Substitutions in a minibinder against a calcineurin-like phosphoesterase

Target sequence: MVAIQILSDLHLEAPKSYDIFEITPRAPCLALLGDVGCLSKDFDDYSKFLLVQLGQFKIVLLVLGNHEPYHSSWATVKDDMTKFQENVCRKKEGGENLGEFVLLDRKRFDIDVGEDKVTILGCTLFSNVDPASHDHVSFGVNDFYYTEEWDVEKHNEEHRRDVQWLKTQLEGLNGSGRKVAVFTHFSPTTDNRAVDPQHSNSTIKSAFSTDLRDNSLWNETICLWAFGHTHYNCDFEDDQGKRLYTNQRGYYFSQSAGFNASKVVEM

Starting binder sequence: SSREELIERIEDIAQEIEELIEEAKEAPGKERKELIRELRDLLFELAALLYEVFPDDPEVIPDISNFLYYFR

Structure prediction before any mutation:
Amino acid sequence: MVAIQILSDLHLEAPKSYDIFEITPRAPCLALLGDVGCLSKDFDDYSKFLLVQLGQFKIVLLVLGNHEPYHSSWATVKDDMTKFQENVCRKKEGGENLGEFVLLDRKRFDIDVGEDKVTILGCTLFSNVDPASHDHVSFGVNDFYYTEEWDVEKHNEEHRRDVQWLKTQLEGLNGSGRKVAVFTHFSPTTDNRAVDPQHSNSTIKSAFSTDLRDNSLWNETICLWAFGHTHYNCDFEDDQGKRLYTNQRGYYFSQSAGFNASKVVEM
Amino acid sequence: SSREELIERIEDIAQEIEELIEEAKEAPGKERKELIRELRDLLFELAALLYEVFPDDPEVIPDISNFLYYFR
């Protein structure tokens, strides 16, 4: 069995708590599925937080969320992650006992434990903001005020690219004998079990989730899809046996029910 | 008390929000966007304060939750 602690939406930027928030290791692997903080704005503190986790876990996987580029840009965030990866490599060459850091930005990562073979596919995913919601999303959602050189059109284009990448990867994995997990920040589903009833009729709901059930990628090859962003926790199995899973903290004053930093997912 | 201080801060933020809204109505594009960002920062702080002062209020908490949806 492959065991992973999966957390998202820690929001350590508000208030700044990168140096305070602790994760007790219960599994060899940690996956952080976005909105850990404002990565480029708080790069030194964010980096120190990740290094603490790399000292405690054999593998740390990171998906970037929509808050990571706040007060900066997507381009800058990705450059900063390259610098971080290089720094981890130098520290390990210098003798530090650190785990493996993996940025899941249209990235495949394989974990083989004995006969257990797991593939993780990771990306931010974004969402398909529909035309009827465009102006409500553009005016109302923080992303379009806090992320430089960003708009709904670019958001939707990145969604299309992430979806196409996932389709290609899953086609290649069909029949491989590997268990496949998909880790994203944005939600792949509008299933009522994954949607806060308070927001089910919102004019901006397509900014958070896309119903991928009609997409050819949505098939029995995927055994687990873990995500975040909705601040509404779920853990259920769909009609194909796919597990849909979140473990989202939310804002510290308004935490998402059921968040548990010690919770382990086995595959 | 801590509660009275929080209520006073809420009132101060409400005044600042009013002033920013009036300033934003008159501002040209780039300046307006910057003022709206500052407004959103104050609105987030206001939401946190309202949650702290009225944590179980059925008249307040649902409105705060709806408001925070735009900040996710």

The target was a calcineurin-like phosphoesterase domain-containing protein from leotiomyceta, possibly represented by a single domain. The second helix of the 72-residue binder lay across target F139 to Y146 and an aromatic loop at Y251 to S254. Its third helix and C-terminus reached target Q198 to F208, N66, H67, T230 and H231. All structures and outcomes here are computed predictions, and none was tested experimentally. Each round was built on and compared with the incumbent, the best design so far.

Round 1 introduced Y51F/L68F, which would probably compromise binding. Without its hydroxyl, binder residue 51 kept target F253 but lost S254. Binder L68 had touched only F253, whereas the phenylalanine also reached Y251 and S254. Meanwhile binder F44 lost F253, and binder Y70 lost its backbone hydrogen bond with target N142, so the larger ring may have displaced its neighbours.

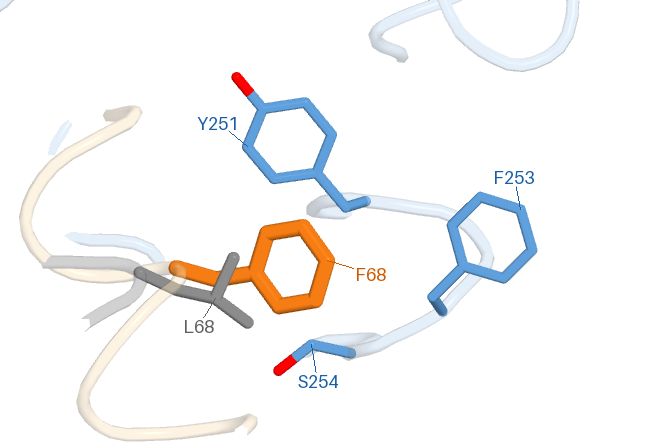
L68F beside target Y251, F253 and S254, with the old side chain gray, the new one orange and target residues blue. Each close-up shows one of several predicted models, with close polar atoms joined by dashes; the discussion ignores those that don't recur across predictions.

In round 2, K33I/L68M made the predicted interaction weaker than the incumbent's. Isoleucine still rested against target Y145 but could not replace the lysine's hydrogen bond to the F144 backbone. Methionine spread across target Y251, F253 and S254, and the backbone bond from binder Y70 again disappeared. Either substitution could have been responsible.

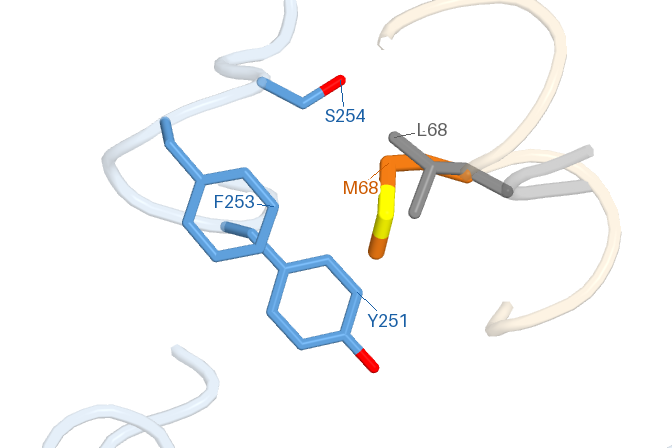
L68M beside target Y251, F253 and S254.

For F44W/Y69F in round 3, the prediction was weakened binding. Tryptophan retained target A14, Y251 and F253 and added Y252, while F69 kept the tyrosine's contacts with target H199, S202, I204 and F208. Only the hydrogen bond from binder R37 to the target Y145 backbone was lost, leaving the decline largely unexplained.

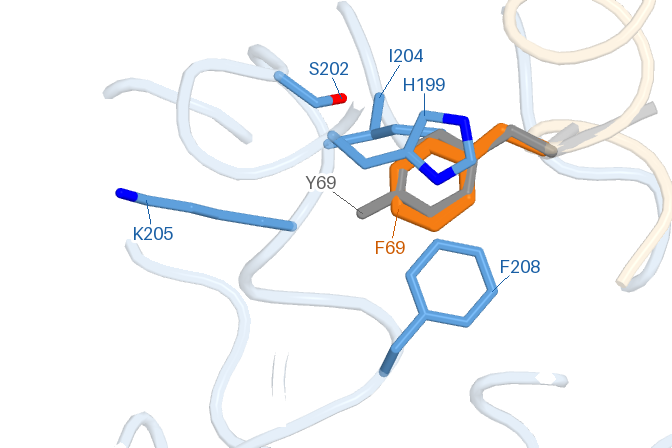
Y69F among target H199, S202, I204, K205 and F208.

Round 4 introduced P62R/S65R, which would probably improve binding. Both binder positions, in the third helix, already hydrogen-bonded to target Q198. The arginines preserved those bonds and also lay against Q198, and R65 formed a salt bridge with target D196. Long, positively charged side chains plausibly suited this polar patch and its acidic residue, although their separate contributions were unresolved. This design became the incumbent.

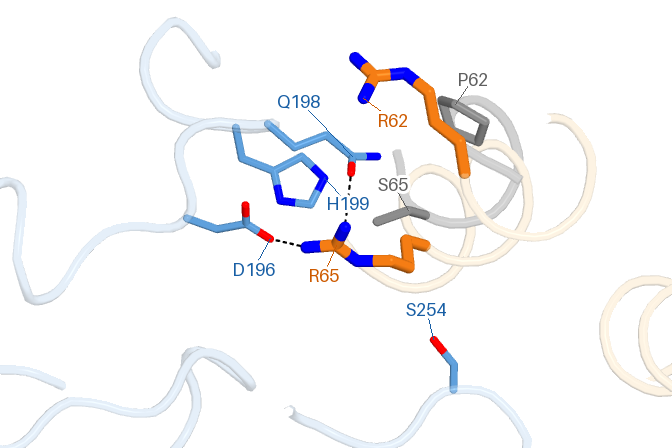
P62R and S65R with target D196, Q198, H199 and S254.

In round 5, R40Q/Y69F made the predicted interaction much weaker. Binder R40, in the second helix, had hydrogen-bonded to target N142 and the G140 backbone. The shorter glutamine kept the N142 bond but not the one to G140. At binder position 69, removing the hydroxyl cost a hydrogen bond to target S202 present in this incumbent. Both polar losses may have mattered.

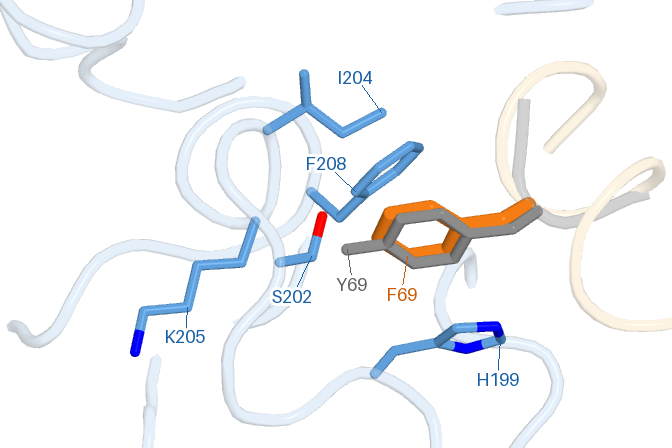
Y69F near target H199, S202, I204, K205 and F208.

For R40F/R72Q in round 6, predicted binding was essentially unchanged, and the incumbent stayed. Phenylalanine gave up the arginine's hydrogen bonds but lay against target N142, Y145 and Y146. At the binder's C-terminus, glutamine retained the existing contacts and added hydrogen bonds to target H229. Gains and losses may have cancelled, or both substitutions may have been neutral.

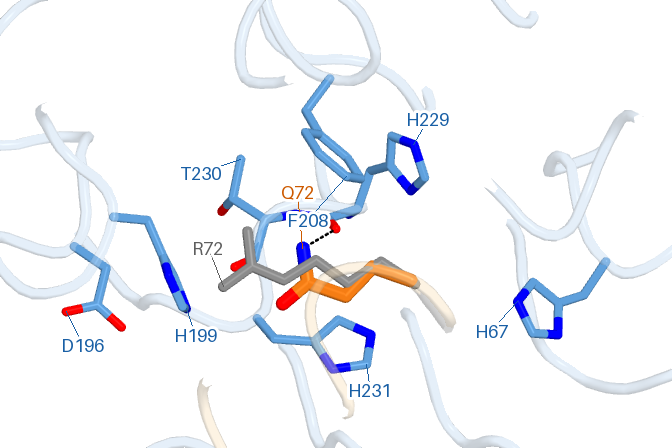
R72Q with target H67, F208, H229, T230 and H231.

Round 7 introduced A48V/L68F, which would probably compromise binding. Valine touched target F253 as alanine had, and F68 extended to target S254. However, binder R65 lost its salt bridge, R62 its backbone bond to target Q198, and I64 its contact with F253. Extra bulk against the aromatic loop may have shifted the third helix, consistent with the earlier enlargements of L68.

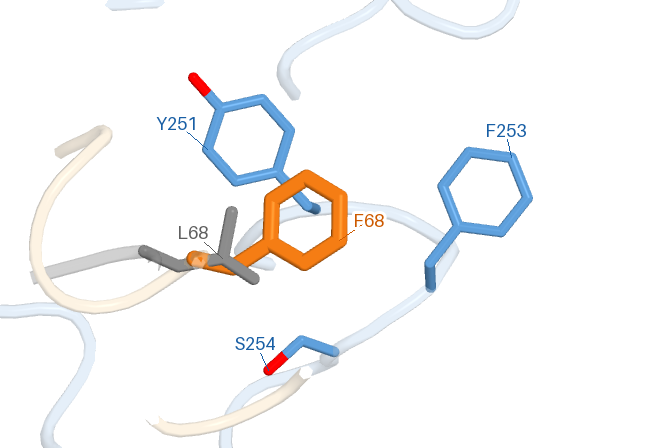
L68F against target Y251, F253 and S254.

In round 8, I36V/Y51F left the predicted interaction neither stronger nor weaker, and the pair was not kept. The smaller valine still reached target Y145, and binder residue 51 touched F253 with or without its hydroxyl. This tolerance suggested that L68F was the likelier liability in round 1, although the incumbent had since changed.

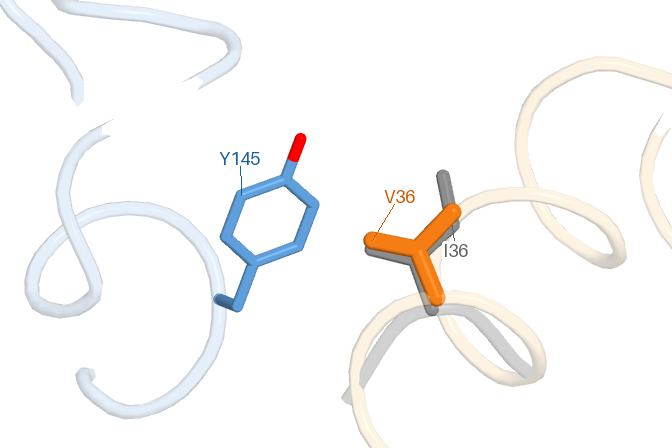
I36V beside target Y145.

For R37I/A48S in round 9, predicted binding was about level with the incumbent, which was retained. Isoleucine preserved the arginine's contact with target Y145 and Y146, though the backbone hydrogen bond to Y146 was lost. Serine remained against target F253. Binder position 37 therefore appeared to contribute nonpolar surface more than charge.

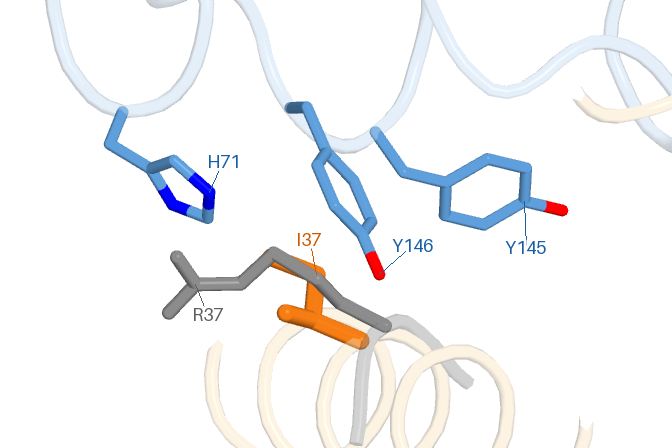
R37I near target H71, Y145 and Y146.

Round 10 introduced D41E/F71K, which would probably compromise binding severely. Binder D41 had hydrogen-bonded to target Y146, whereas the longer glutamate only grazed Y146 and H71. Lysine at binder position 71 kept the backbone bonds to target H67 and Y251, but its side chain lay against Y251 instead of N142. A misplaced carboxylate, a charge in a position suited to a hydrophobic group, or both could explain the drop.

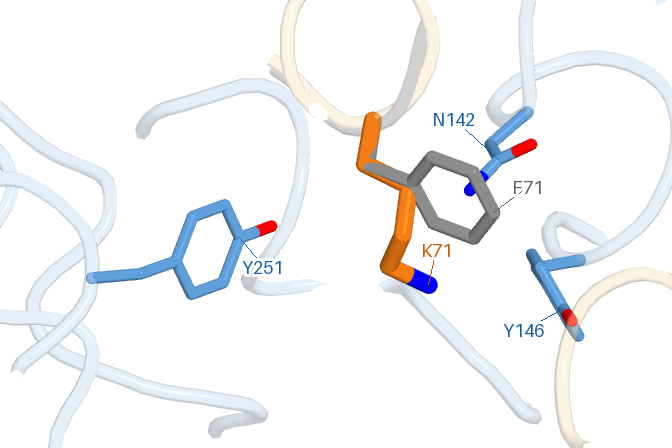
F71K with target N142, Y146 and Y251.

In round 11, R37E/R40S made the predicted interaction weaker. Glutamate reproduced the contacts of binder R37 with target Y145 and Y146 despite the reversed charge. Serine scarcely reached target N142 and Y146, the hydrogen bonds of R40 vanished, and binder Y70 lost its backbone bond with N142. The contacts pointed toward an underfilled position 40, without excluding a charge effect at 37.

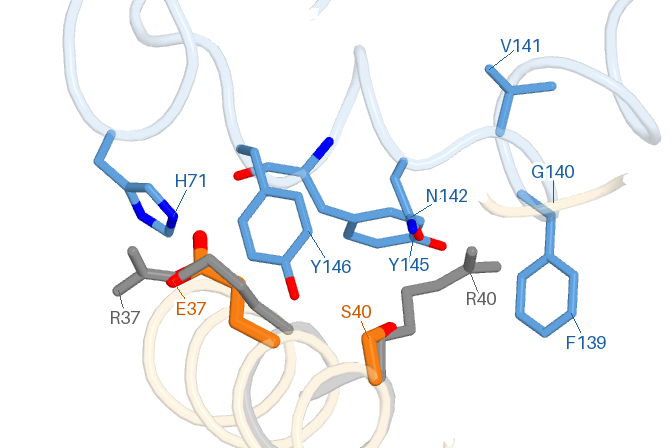
R37E and R40S near target F139, G140, N142, Y145 and Y146.

For F71L/R72Q in round 12, the prediction was improved binding. Leucine kept the phenylalanine's contact with target N142 and its backbone bonds to H67 and Y251, so a smaller hydrophobic group apparently sufficed. Glutamine, whose amide can both donate and accept hydrogen bonds, added bonds to target H229 and H231. Because R72Q had brought no net gain alongside R40F, the improvement could be assigned only to the pair. This design became the incumbent.

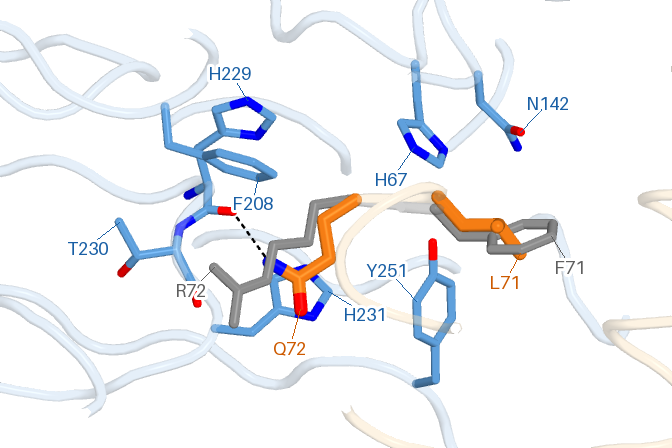
F71L and R72Q among target H67, N142, F208, H229, T230, H231 and Y251.

Round 13 introduced R40L/Y70F, which would probably compromise binding severely. Leucine touched target Y145 and Y146 but forfeited the arginine's hydrogen bonds to N142 and the F139 and G140 backbone. Binder F70 kept the tyrosine's contacts with target G140, I204 and N142. The visible losses were thus at position 40, although a role for the Y70 hydroxyl could not be excluded.

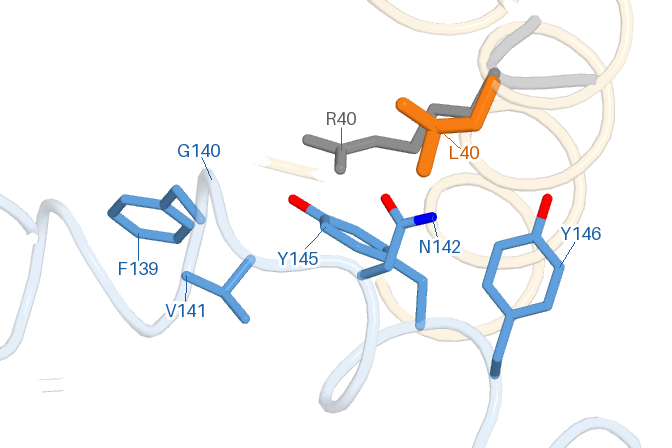
R40L beside target F139, G140, N142, Y145 and Y146.

In round 14, R40F/P58E left the predicted interaction about as strong as before, and the incumbent stayed. Binder residue 58 had no stable target contact in either form, making this the clearest view of position 40. Phenylalanine lost the same hydrogen bonds as leucine but contacted target N142 as well as Y145 and Y146. A large, flat ring may have compensated in a way that the glutamine, serine and leucine did not.

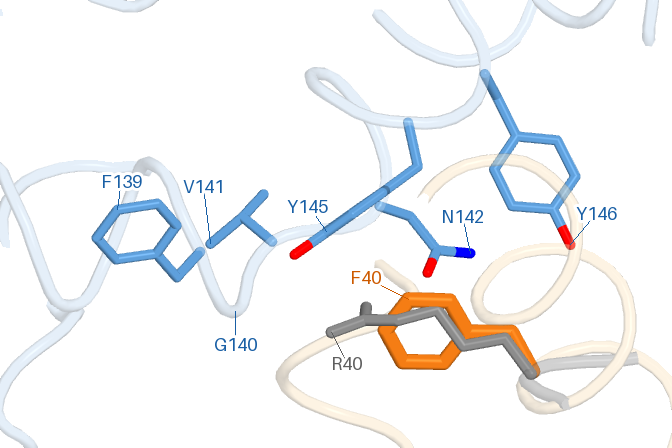
R40F beside target F139, G140, N142, Y145 and Y146.

For R37H/F44I in round 15, the prediction was greatly weakened binding. Histidine preserved the contacts of binder R37 with target Y145 and Y146. Binder F44 had spanned target A14, Y251 and F253, whereas isoleucine reached only F253. Since position 37 had tolerated isoleucine, loss of the aromatic ring at 44 was the more probable cause.

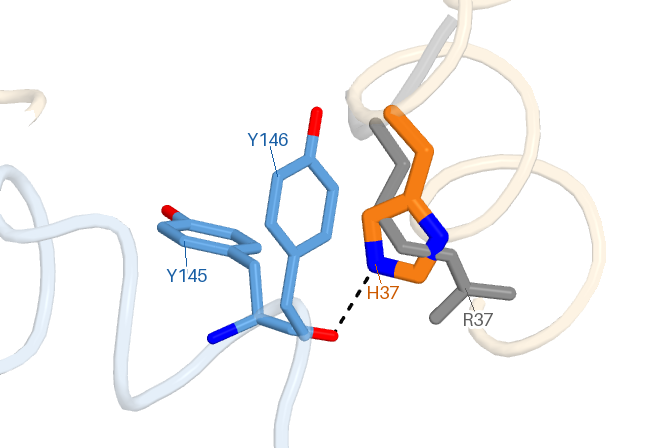
R37H against target Y145 and Y146.

Round 16 introduced Q15E/P28S, which would probably leave binding unaffected. Binder position 15, in the first helix, and position 28, in the following loop, made no persistent contact with the target before or after substitution. The pair was not carried forward.

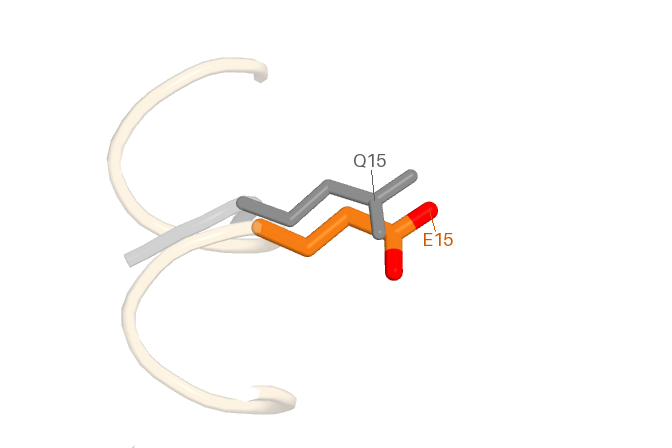
Q15E, with no target residue close enough to be drawn.

The best design overall came from round 12. It carried P62R/S65R/F71L/R72Q and was predicted to bind better than the starting binder, with a confidently modelled interface. The R65 salt bridge was not among its final contacts, so the lasting value of that bond was uncertain.

Final binder sequence: SSREELIERIEDIAQEIEELIEEAKEAPGKERKELIRELRDLLFELAALLYEVFPDDPEVIRDIRNFLYYLQ

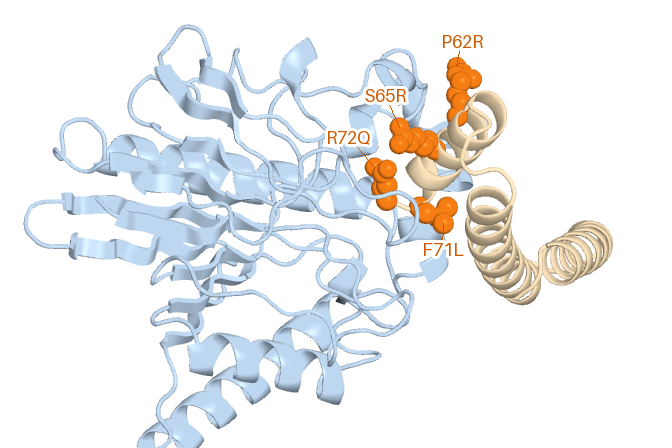
The final complex, with the target pale blue, the binder pale orange and side chains that differ from the start as orange spheres.

Substitutions were always paired, so preferences at single positions remained inferences. On the binder's second helix, the predictions favored phenylalanine at 44 against target A14, Y251 and F253, and aspartate at 41 bonded to target Y146. Position 40 appeared to need either arginine, bonding to the target F139 to N142 segment, or phenylalanine, covering N142 and the adjacent tyrosines. Binder positions 36, 37 and 51 tolerated some change, as did 15, 28 and 58 away from the interface.

Toward the binder's C-terminus, the predictions favored arginines at 62 and 65 near target D196 and Q198, leucine at 68, tyrosines at 69 and 70, and leucine at 71 with glutamine at 72, the latter bonding to target H229 to H231. They argued against enlarging 68, removing the hydroxyls at 69 or 70, lengthening 41, placing lysine at 71, using isoleucine or tryptophan at 44, or putting glutamine, serine or leucine at 40. Touching more target residues did not by itself improve predicted binding.